The target is fibroblast growth factor from Otophysi.

Target sequence: MEASGGQAGVQDYRRRTRLHCLNGGYHLLILPDGAVQGSREEEHRYSVLRIKAVSPGVVVIEGVEAGRFLSMSEDGTLYGSPSVTDESYFLERIEENHYNTYQSQKYGPNWYVGLKKNGNPKNGSRTHIGQKAIFFLPLQLDQMKD

Starting minibinder sequence: SKTYESLSEEERVYRDAFRELLYIVFKKGLGKFTKKELIEQYEKIAKKIVKENGLNVKIDPKKVEKRVDELIKVAKSN

A model of the two together, with the target as the first chain:
């Protein structure tokens, strides 16, 4: 077991990350009111996320500015919760195309985080592995400042 | 598919550099780069990651070229 929470110095290895969606080039936003949206704004303040592994391949995703946690409801709706709940855990996988997918740990199977071509969130119940909507390129902000 | 936590330190460097370069290519267009330029950019990004994080990873030119070939394929399919 390689959970990072018990090791000194590896607590927050992805503390400032943007998730860039393949479908339309939007960055994932978590807004202060709990809305989840996409934006093409390159450096949107609400696109900065903290991704923390709670166990291998299981993450919590926090909107740093909003102070909310990406979550998926039982009907497949994405939202930002003010606290971590059992709806806030996602299976993070690196796919063969070098993008990540994020699927609900609680619901599904195969309910993914996704953005539609118009930048609106896609309902998890309408997602599947063949869609561009579910592929995210994590962009590390500290490594992108050159 | 793999988990991020299963990656070695070396694998993370190459993967993070790949992703940063893929984003640059997305923004500017693949046609703006020669393969040589992509290799040079990849090496620069990877070495920056190694230095900024104090890692003990040596960047292998053969691995970089293979990853650039892969990046070009991914960028064309996007």
């Amino acid at each position: 077991m390689e959970a990072s929470g018990g090791q000194a110095g590896v607590q927050d290895y992805r503390r400032r990350t943007r998730l860039h969606c393949l479908n339309g080039g939007y960055h994932l936003l978590i807004l202060p009111d709990g809305a989840v949206q996409g934006s093409r704004e390159e450096e949107h303040r609400y696109s900065v996320l903290r991704i923390k592994a709670v166990s291998p391949g299981v993450v919590v995703i926090e909107g740093v500015e909003a102070g909310r946690f990406l979550s998926m409801s039982e009907d497949g709706t994405l939202y930002g919760s003010p606290s971590v709940t059992d709806e806030s855990y996602f299976l993070e996988r690196i796919e063969e195309n070098h993008y990540n997918t994020y699927q609900s740990q609680k619901y599904g199977p195969n309910w993914y985080v996704g953005l539609k071509k118009n930048g609106n969130p896609k309902n998890g119940s309408r997602t599947h592995i063949g869609q561009k909507a579910i592929f995210f390129l994590p962009l590390q902000l500290d490594q992108m400042k050159d | 598919s793999k988990t991020y936590e299963s990656l070695s330190e070396e694998e993370r460097v190459y993967r993070d550099a790949f992703r940063e370069l893929l984003y640059i290519v997305f923004k500017k267009g693949l046609g703006k780069f020669t393969k040589k330029e992509l290799i040079e950019q990849y090496e620069k990004i990877a070495k920056k990651i190694v230095k900024e994080n104090g890692l003990n990873v040596k960047i292998d030119p053969k691995k970089v070229e293979k990853r650039v070939d892969e990046l070009i394929k991914v960028a064309k399919s996007n």

All structures and effects on binding are computed rather than measured, reflecting how a structure prediction model judges each interface.

## Candidate 1: Glu20Gln

Glu20, in the binder's first helix, rests against target Met144. With glutamine in its place, predicted binding is improved. Gln20 keeps the Met144 contact, meets target Gln143 and hydrogen bonds to its backbone, while binder Asp16 gains a hydrogen bond to Gln143 too. The likely advantage is that an amide can donate a hydrogen bond, which a carboxylate cannot. This candidate becomes the parent sequence, the design on which further mutations are made.

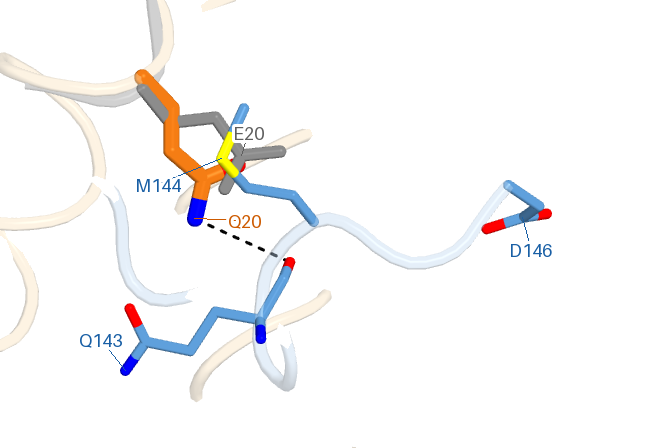
Glu20Gln, with the old side chain gray, the new one orange, and target Gln143, Met144 and Asp146 blue. Only one of the repeated predictions is pictured each time, with dashes for its possible hydrogen bonds; some don't hold up in repeat predictions, and the text doesn't count them.

## Candidate 2: Asn53Ser

Asn53, in the binder's second helix, only grazes target Gln143. The calculation favors serine here, and the mutation is kept. Ser53 has no steady contact with the target, and binder Lys48 loses a salt bridge to target Asp146, so the contacts do not explain the gain.

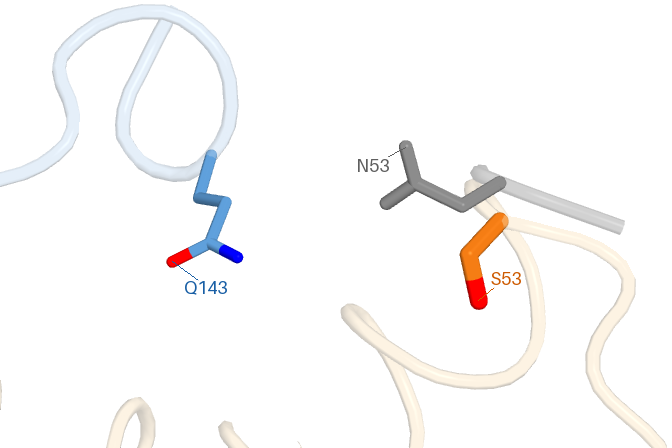
Asn53Ser near target Gln143.

## Candidate 3: Glu52Lys

The neighboring binder residue, Glu52, lightly brushes target Asp142 and Gln143. Reversing its charge leaves predicted binding essentially unchanged. Lys52 touches the same pair just as lightly, perhaps too loosely for its charge to matter, and binder Lys48 loses its hydrogen bond to the Gln143 backbone. The parent sequence stands.

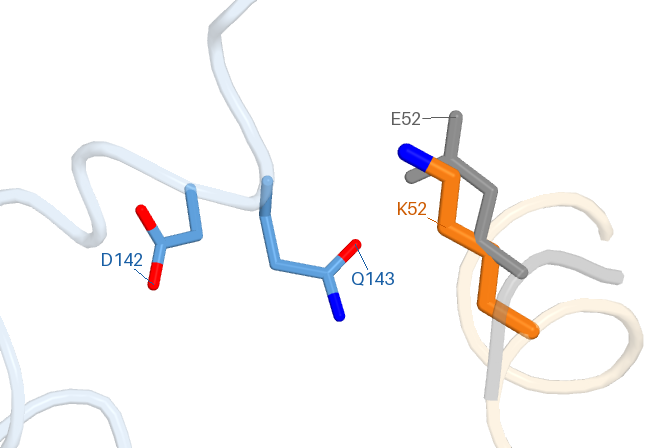
Glu52Lys beside target Asp142 and Gln143.

## Candidate 4: Arg19Gln

Arg19, in the binder's first helix, hydrogen bonds to target Asn100 and the backbone of target His98, and lies against target Leu137 and Pro138. Glutamine comes out about level in the prediction and is not adopted. It reproduces all these contacts, suggesting that the site calls for hydrogen bonding rather than positive charge. Elsewhere, binder Phe26 gains contact with target Leu22, while binder Asp16 lets go of target Gln143.

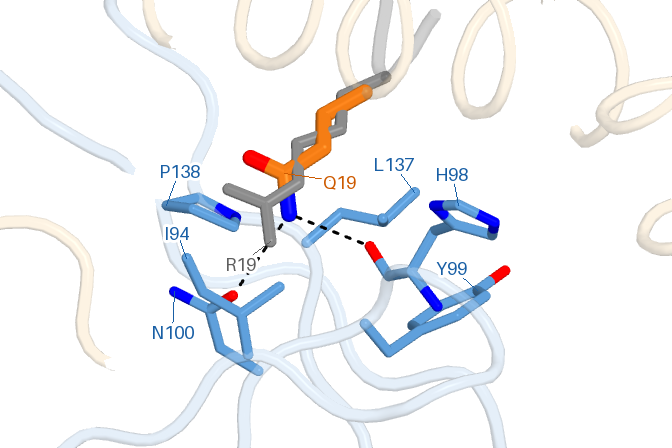
Arg19Gln among target His98, Asn100, Leu137 and Pro138.

## Candidate 5: Glu5Gln/Arg19Gln/Glu52Lys

The two preceding mutations are now combined with one in the binder's N-terminal loop. There, Glu5 forms a salt bridge with target Arg14, touches target Ala53 and Pro56, and hydrogen bonds to the target's Gly57 backbone, but also sits near the like charge of target Glu92.

The triple mutant is predicted to bind better, and all three mutations enter the parent sequence. Gln5 sheds both the salt bridge and the charge conflict while keeping its other contacts. Gln19 retains the arginine's partners, and Lys52 now lies against target Gln143 and Lys145, bonding to the latter's backbone. Binder Tyr4 and Arg15 gain hydrogen bonds to target Gln140 and the His98 backbone, respectively, although binder Leu7 and Lys48 each lose a contact.

Relief of repulsion at position 5 is a plausible reason, since the other two mutations are neutral singly. Gln5 is not tested alone, however, and the benefit may depend on the combination.

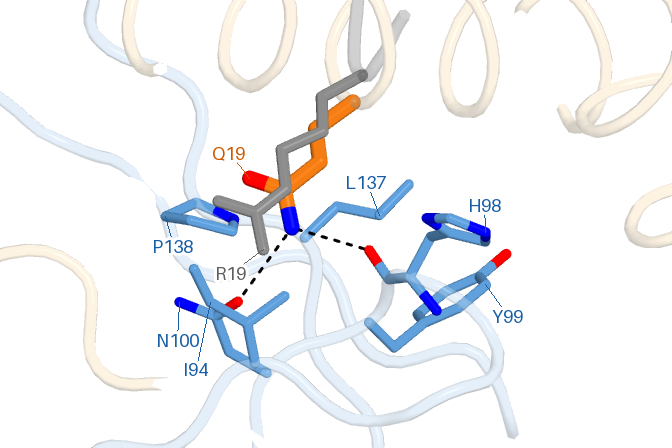
Arg19Gln, one of the three mutations, with target His98, Asn100, Leu137 and Pro138.

## Candidate 6: Gln20Asn

Binder Gln20 hydrogen bonds to target Gln143 and touches target Met144. Asparagine offers the same amide on a chain one methylene shorter. Predicted binding is reduced, so glutamine stays. Asn20 keeps only the Met144 contact, probably because its amide no longer reaches Gln143. Binder Tyr4 also loses its bond to target Gln140, and a new bond from binder Lys52 to the target's Asp142 backbone apparently fails to compensate.

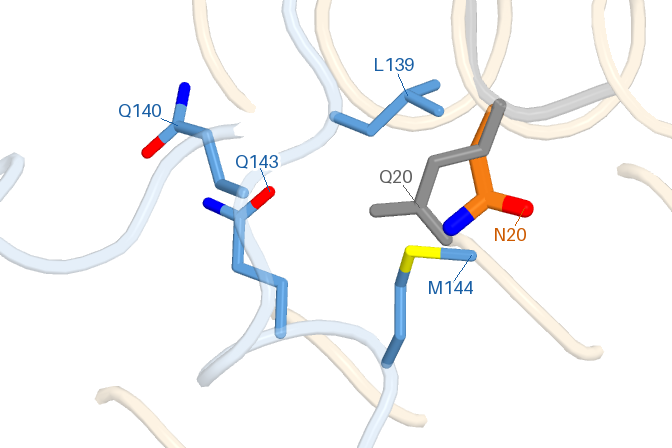
Gln20Asn with target Gln140, Gln143 and Met144.

## Candidate 7: Glu70Arg

From the binder's third helix, Glu70 leans on target His98 and hydrogen bonds to it. The calculation has no clear preference between this residue and arginine, so Glu70 remains. Arg70 still touches the histidine but forms no hydrogen bond, which suggests that the bond contributes little.

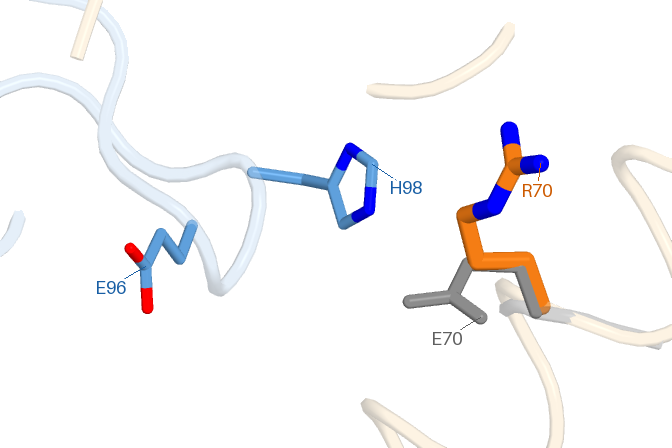
Glu70Arg near target Glu96 and His98.

## Candidate 8: Ile49Val

Ile49, in the binder's second helix, contacts target Gln143. Trimming it to valine gives a candidate equivalent by the score, and the parent sequence is retained. Val49 still reaches Gln143, so the extra carbon seems dispensable, even though binder Lys48 loses a hydrogen bond to the target's Met144 backbone.

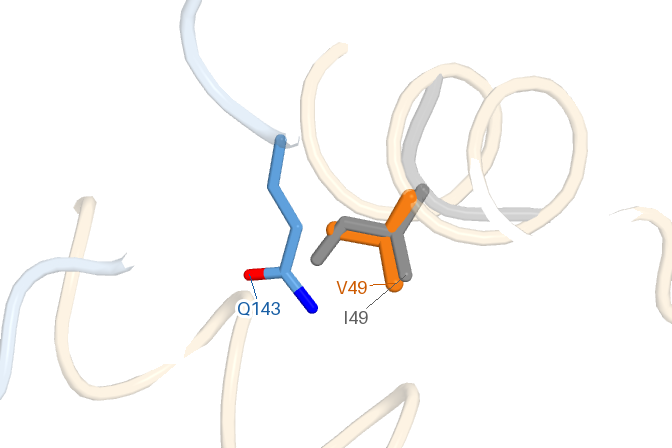
Ile49Val beside target Gln143.

## Candidate 9: Gln19Ile/Lys48Glu/Lys52Phe

Binder Gln19 hydrogen bonds to target His98 and Asn100. In the second helix, Lys48 bonds to the target's Met144 backbone and pairs with its Asp146, while Lys52 engages target Gln143 and Lys145. With all three replaced, the candidate comes out far behind in the prediction and is discarded.

The binder now docks differently. Ile19 touches target Leu137 and Leu139, Glu48 moves to target His98, and Phe52 settles among target Leu22, Asn97, Tyr99 and Phe135. Isoleucine and phenylalanine side chains cannot supply the former hydrogen bonds, and a glutamate would be expected to repel Asp146. Any of these could upset the original arrangement, but their effects cannot be separated here.

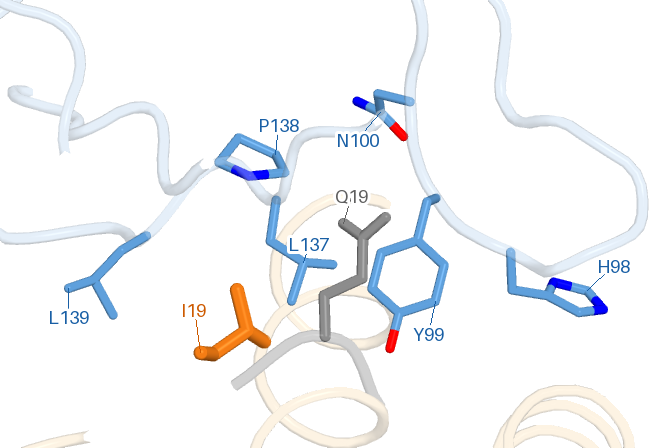
Gln19Ile, one of the three mutations, with target His98, Asn100, Leu137 and Leu139.

## Candidate 10: Tyr23Phe

Tyr23, in the binder's first helix, lies against target His20 and Leu139 and hydrogen bonds to target Glu42. Without its hydroxyl, the design is predicted to bind about as well, and the mutation is not carried forward. Phe23 loses the bond but keeps both ring contacts and adds target His27, while binder Val74 meets target His98. The ring appears to matter more than the hydroxyl.

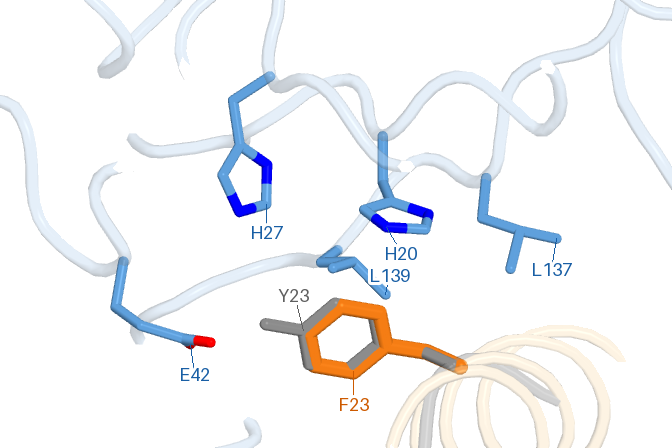
Tyr23Phe among target His20, His27, Glu42 and Leu139.

## Candidate 11: Arg15Ile

Arg15, also in the binder's first helix, touches target Ile94 and His98, bonding to both the side chain and backbone of the histidine. Predicted binding is about the same with isoleucine, and arginine stays. Ile15 retains only the Ile94 contact, and binder Tyr4 parts from target Arg14. Nonpolar contact with Ile94 may be enough at this position.

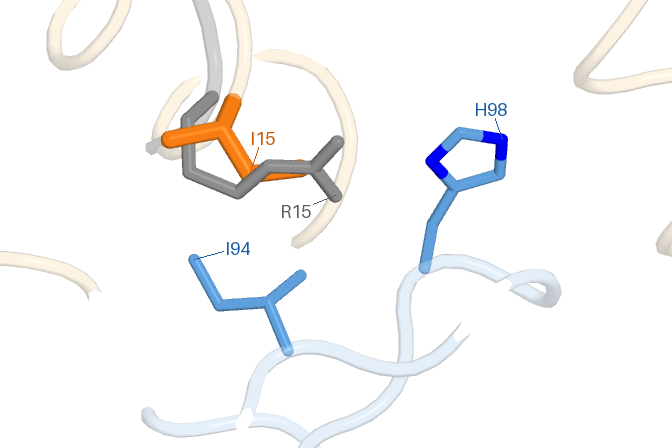
Arg15Ile beside target Ile94 and His98.

## Candidate 12: Ser1Lys/Asp16Gly/Lys27Leu

The binder's terminal Ser1 touches target Glu95. In its first helix, Asp16 hydrogen bonds to target Gln140 and Gln143, and Lys27 just skims target Glu42. The combined replacement is disfavored by the calculation and set aside.

Lys1 shifts to target Arg93, Leu27 remains marginal, and Gly16 loses both hydrogen bonds. Binder Tyr4 also loses its bond to Gln140, although binder Arg15 and Tyr23 gain bonds to target Asn100 and His27, respectively. Glycine is a reasonable suspect, since it removes a bonding side chain and tends to destabilize helices, but its effect is not isolated.

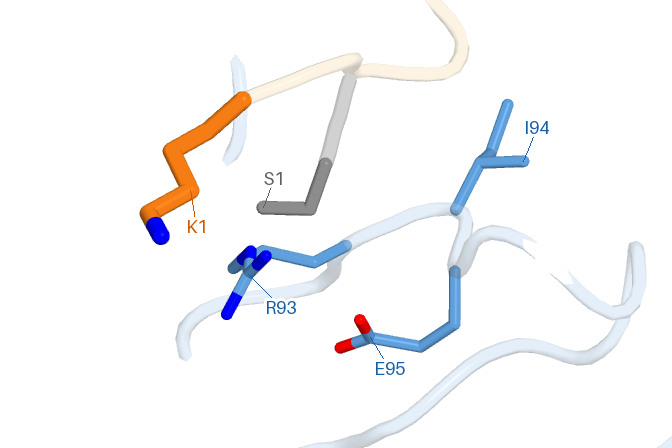
Ser1Lys, one of the three mutations, with target Arg93, Ile94 and Glu95.

## Candidate 13: Phe18Tyr

Phe18, in the binder's first helix, rests on target His98. Tyrosine is neither favored nor disfavored by the calculation, leaving the parent sequence in place. Its ring makes the same contact, and the added hydroxyl seems to find no partner on the target.

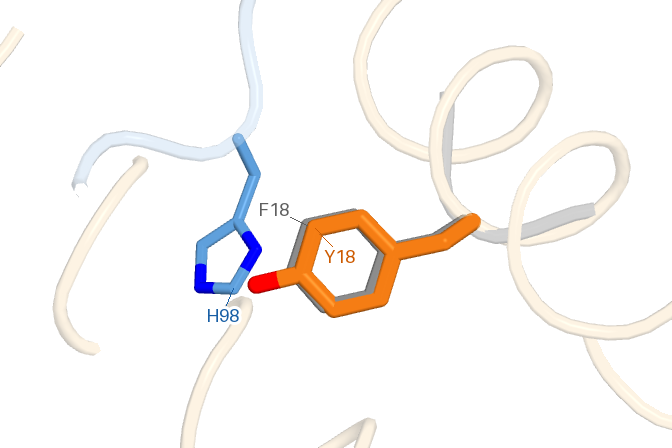
Phe18Tyr against target His98.

## Candidate 14: Lys2Arg

In the binder's N-terminal loop, Lys2 forms a backbone-to-backbone hydrogen bond with target Ile94. Arginine comes out roughly even in the prediction and is not kept. The bond persists, as expected for an interaction that uses no side-chain atoms.

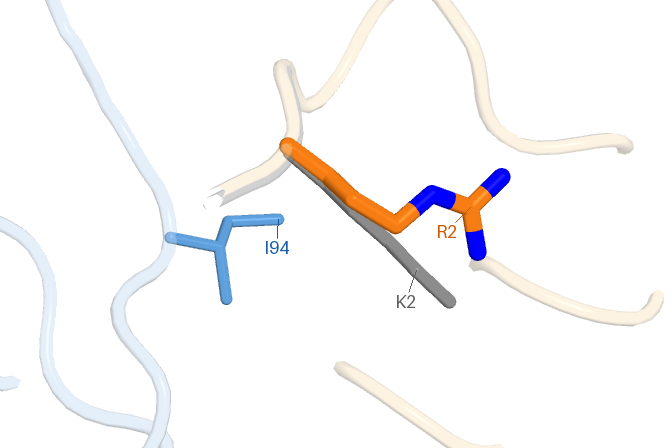
Lys2Arg alongside target Ile94.

## Candidate 15: Phe18Leu

Here the ring of binder Phe18, which touches target His98, gives way to an aliphatic side chain. Predicted binding is effectively unchanged, so phenylalanine remains. Leu18 still meets His98, suggesting that aromaticity is not required. Binder Arg15 loses its bond to the His98 backbone and binder Leu22 its contact with target Tyr99, at no evident cost.

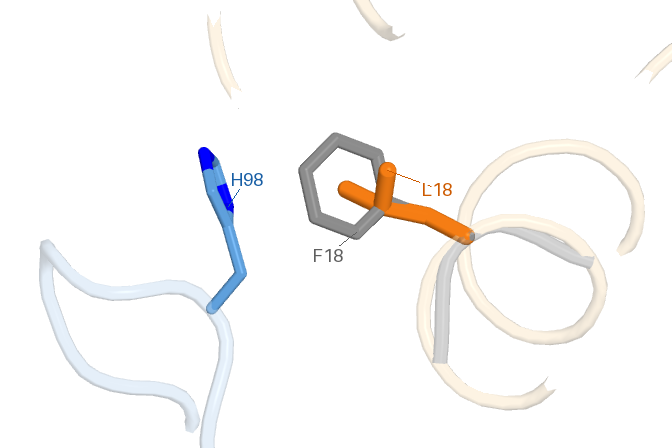
Phe18Leu next to target His98.

## Candidate 16: Arg15Met

Methionine offers a long, uncharged substitute for binder Arg15, which contacts target Ile94 and hydrogen bonds to target His98. By the score, the two are comparable, and the parent sequence stands. Like isoleucine, Met15 touches only Ile94, strengthening the inference that the arginine's hydrogen bonds are optional.

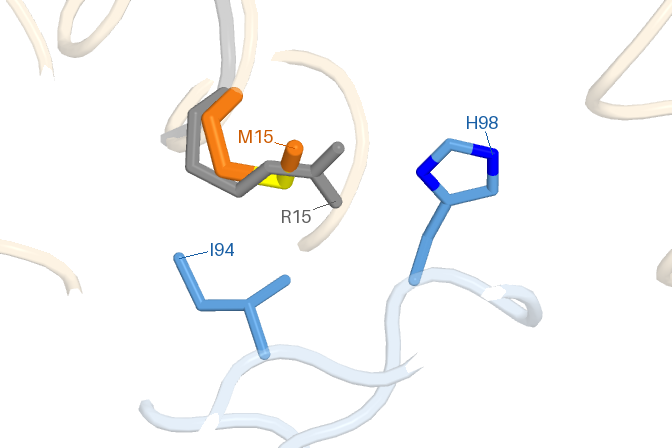
Arg15Met with target Ile94 and His98.

## Candidate 17: Gln5Glu/Asp16Gln/Phe26Tyr

Binder Gln5 contacts target Ala53, Pro56 and Gly57, and binder Asp16 bonds to target Gln140 and Gln143. Phe26, further along the first helix, lies against target His20, Leu22 and Gly25. Mutating all three gives a candidate that is predicted to bind worse, and it is dropped.

Glu5 recovers the salt bridge to target Arg14 but leaves Ala53. Gln16 bonds only to Gln140, and Tyr26 loses target Leu22. Contacts also shift around the binder's N-terminus, where Tyr4 again loses its bond to Gln140. No single mutation can be blamed, but the restored salt bridge evidently does not outweigh the other changes.

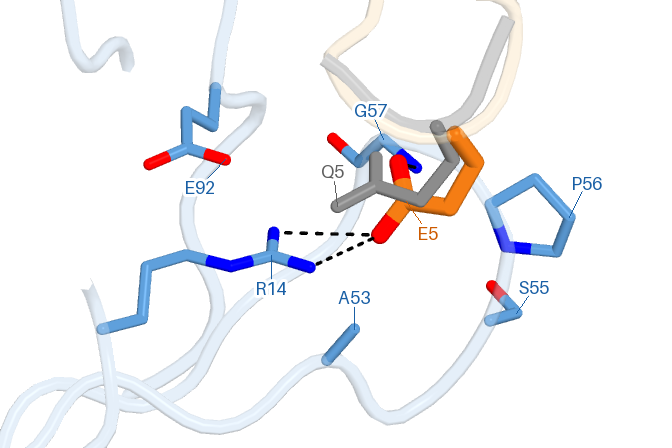
Gln5Glu, one of the three mutations, with target Arg14, Ala53, Pro56, Gly57 and Glu92.

## Candidate 18: Gln20Asp

Binder Gln20, with its bond to target Gln143 and contact with target Met144, is exchanged for a shorter, acidic residue. The candidate is inferior by the score, and glutamine is retained. Asp20 touches only Met144, binder Asp16 loses hold of Gln143, and binder Tyr4 loses its bond to target Gln140. Since glutamate, asparagine and aspartate all trail glutamine, this position probably needs both length and a neutral amide.

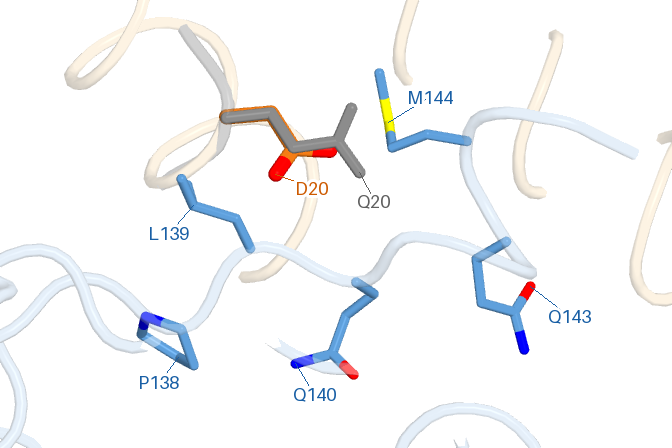
Gln20Asp near target Gln140, Gln143 and Met144.

## The resulting design

The best design is candidate 5, which carries Glu5Gln/Arg19Gln/Glu20Gln/Glu52Lys/Asn53Ser relative to the start. It comes out far ahead of the starting design in the prediction, and its interface is modelled with confidence.

Final sequence: SKTYQSLSEEERVYRDAFQQLLYIVFKKGLGKFTKKELIEQYEKIAKKIVKKSGLNVKIDPKKVEKRVDELIKVAKSN

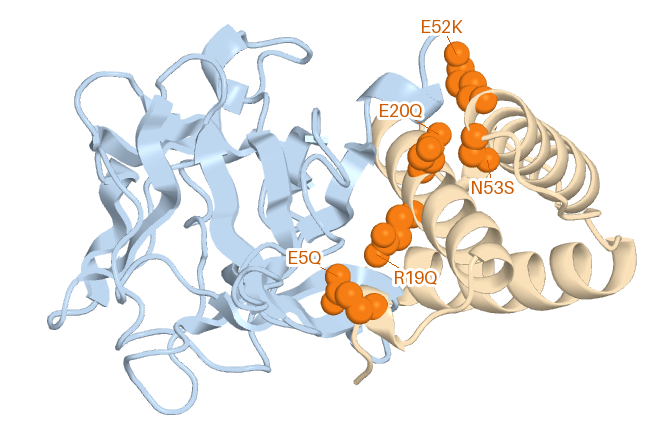
The final complex, with the target pale blue, the binder pale orange, and side chains that differ from the start as orange spheres.

The predictions favor a binder whose first helix combines well-placed hydrogen bonds with nonpolar packing. The clearest preference is for glutamine at binder position 20, reaching target Gln143. Beside it, the favored design has Asp16 bridging target Gln140 and Gln143, and a hydrogen bond donor at position 19, where either glutamine or arginine engages target His98 and Asn100. Binder Leu22, Tyr23 and Phe26 cover the target surface around His20, Leu137 and Leu139, with phenylalanine serving equally at position 23.

Outside this helix, the binder's N-terminal loop pairs its backbone with target Ile94, and Lys48 and Lys52 hold the target's C-terminal tail. Binder Gln5 and Lys52 are favored as part of a combination with Gln19, and Ser53 is favored without an evident contact. Binder positions 15 and 18 accept the nonpolar substitutes tried, and positions 2, 49 and 70 also show some latitude.

The predictions argue against shortening position 20 or making it acidic. With less certainty, because the mutations come in groups, they also argue against removing hydrogen bonds from positions 16 and 19 or replacing the two tail-binding lysines together. Every disfavored candidate that keeps the original docking loses part of the hydrogen bond network around target Gln140 and Gln143, making it the first feature to preserve.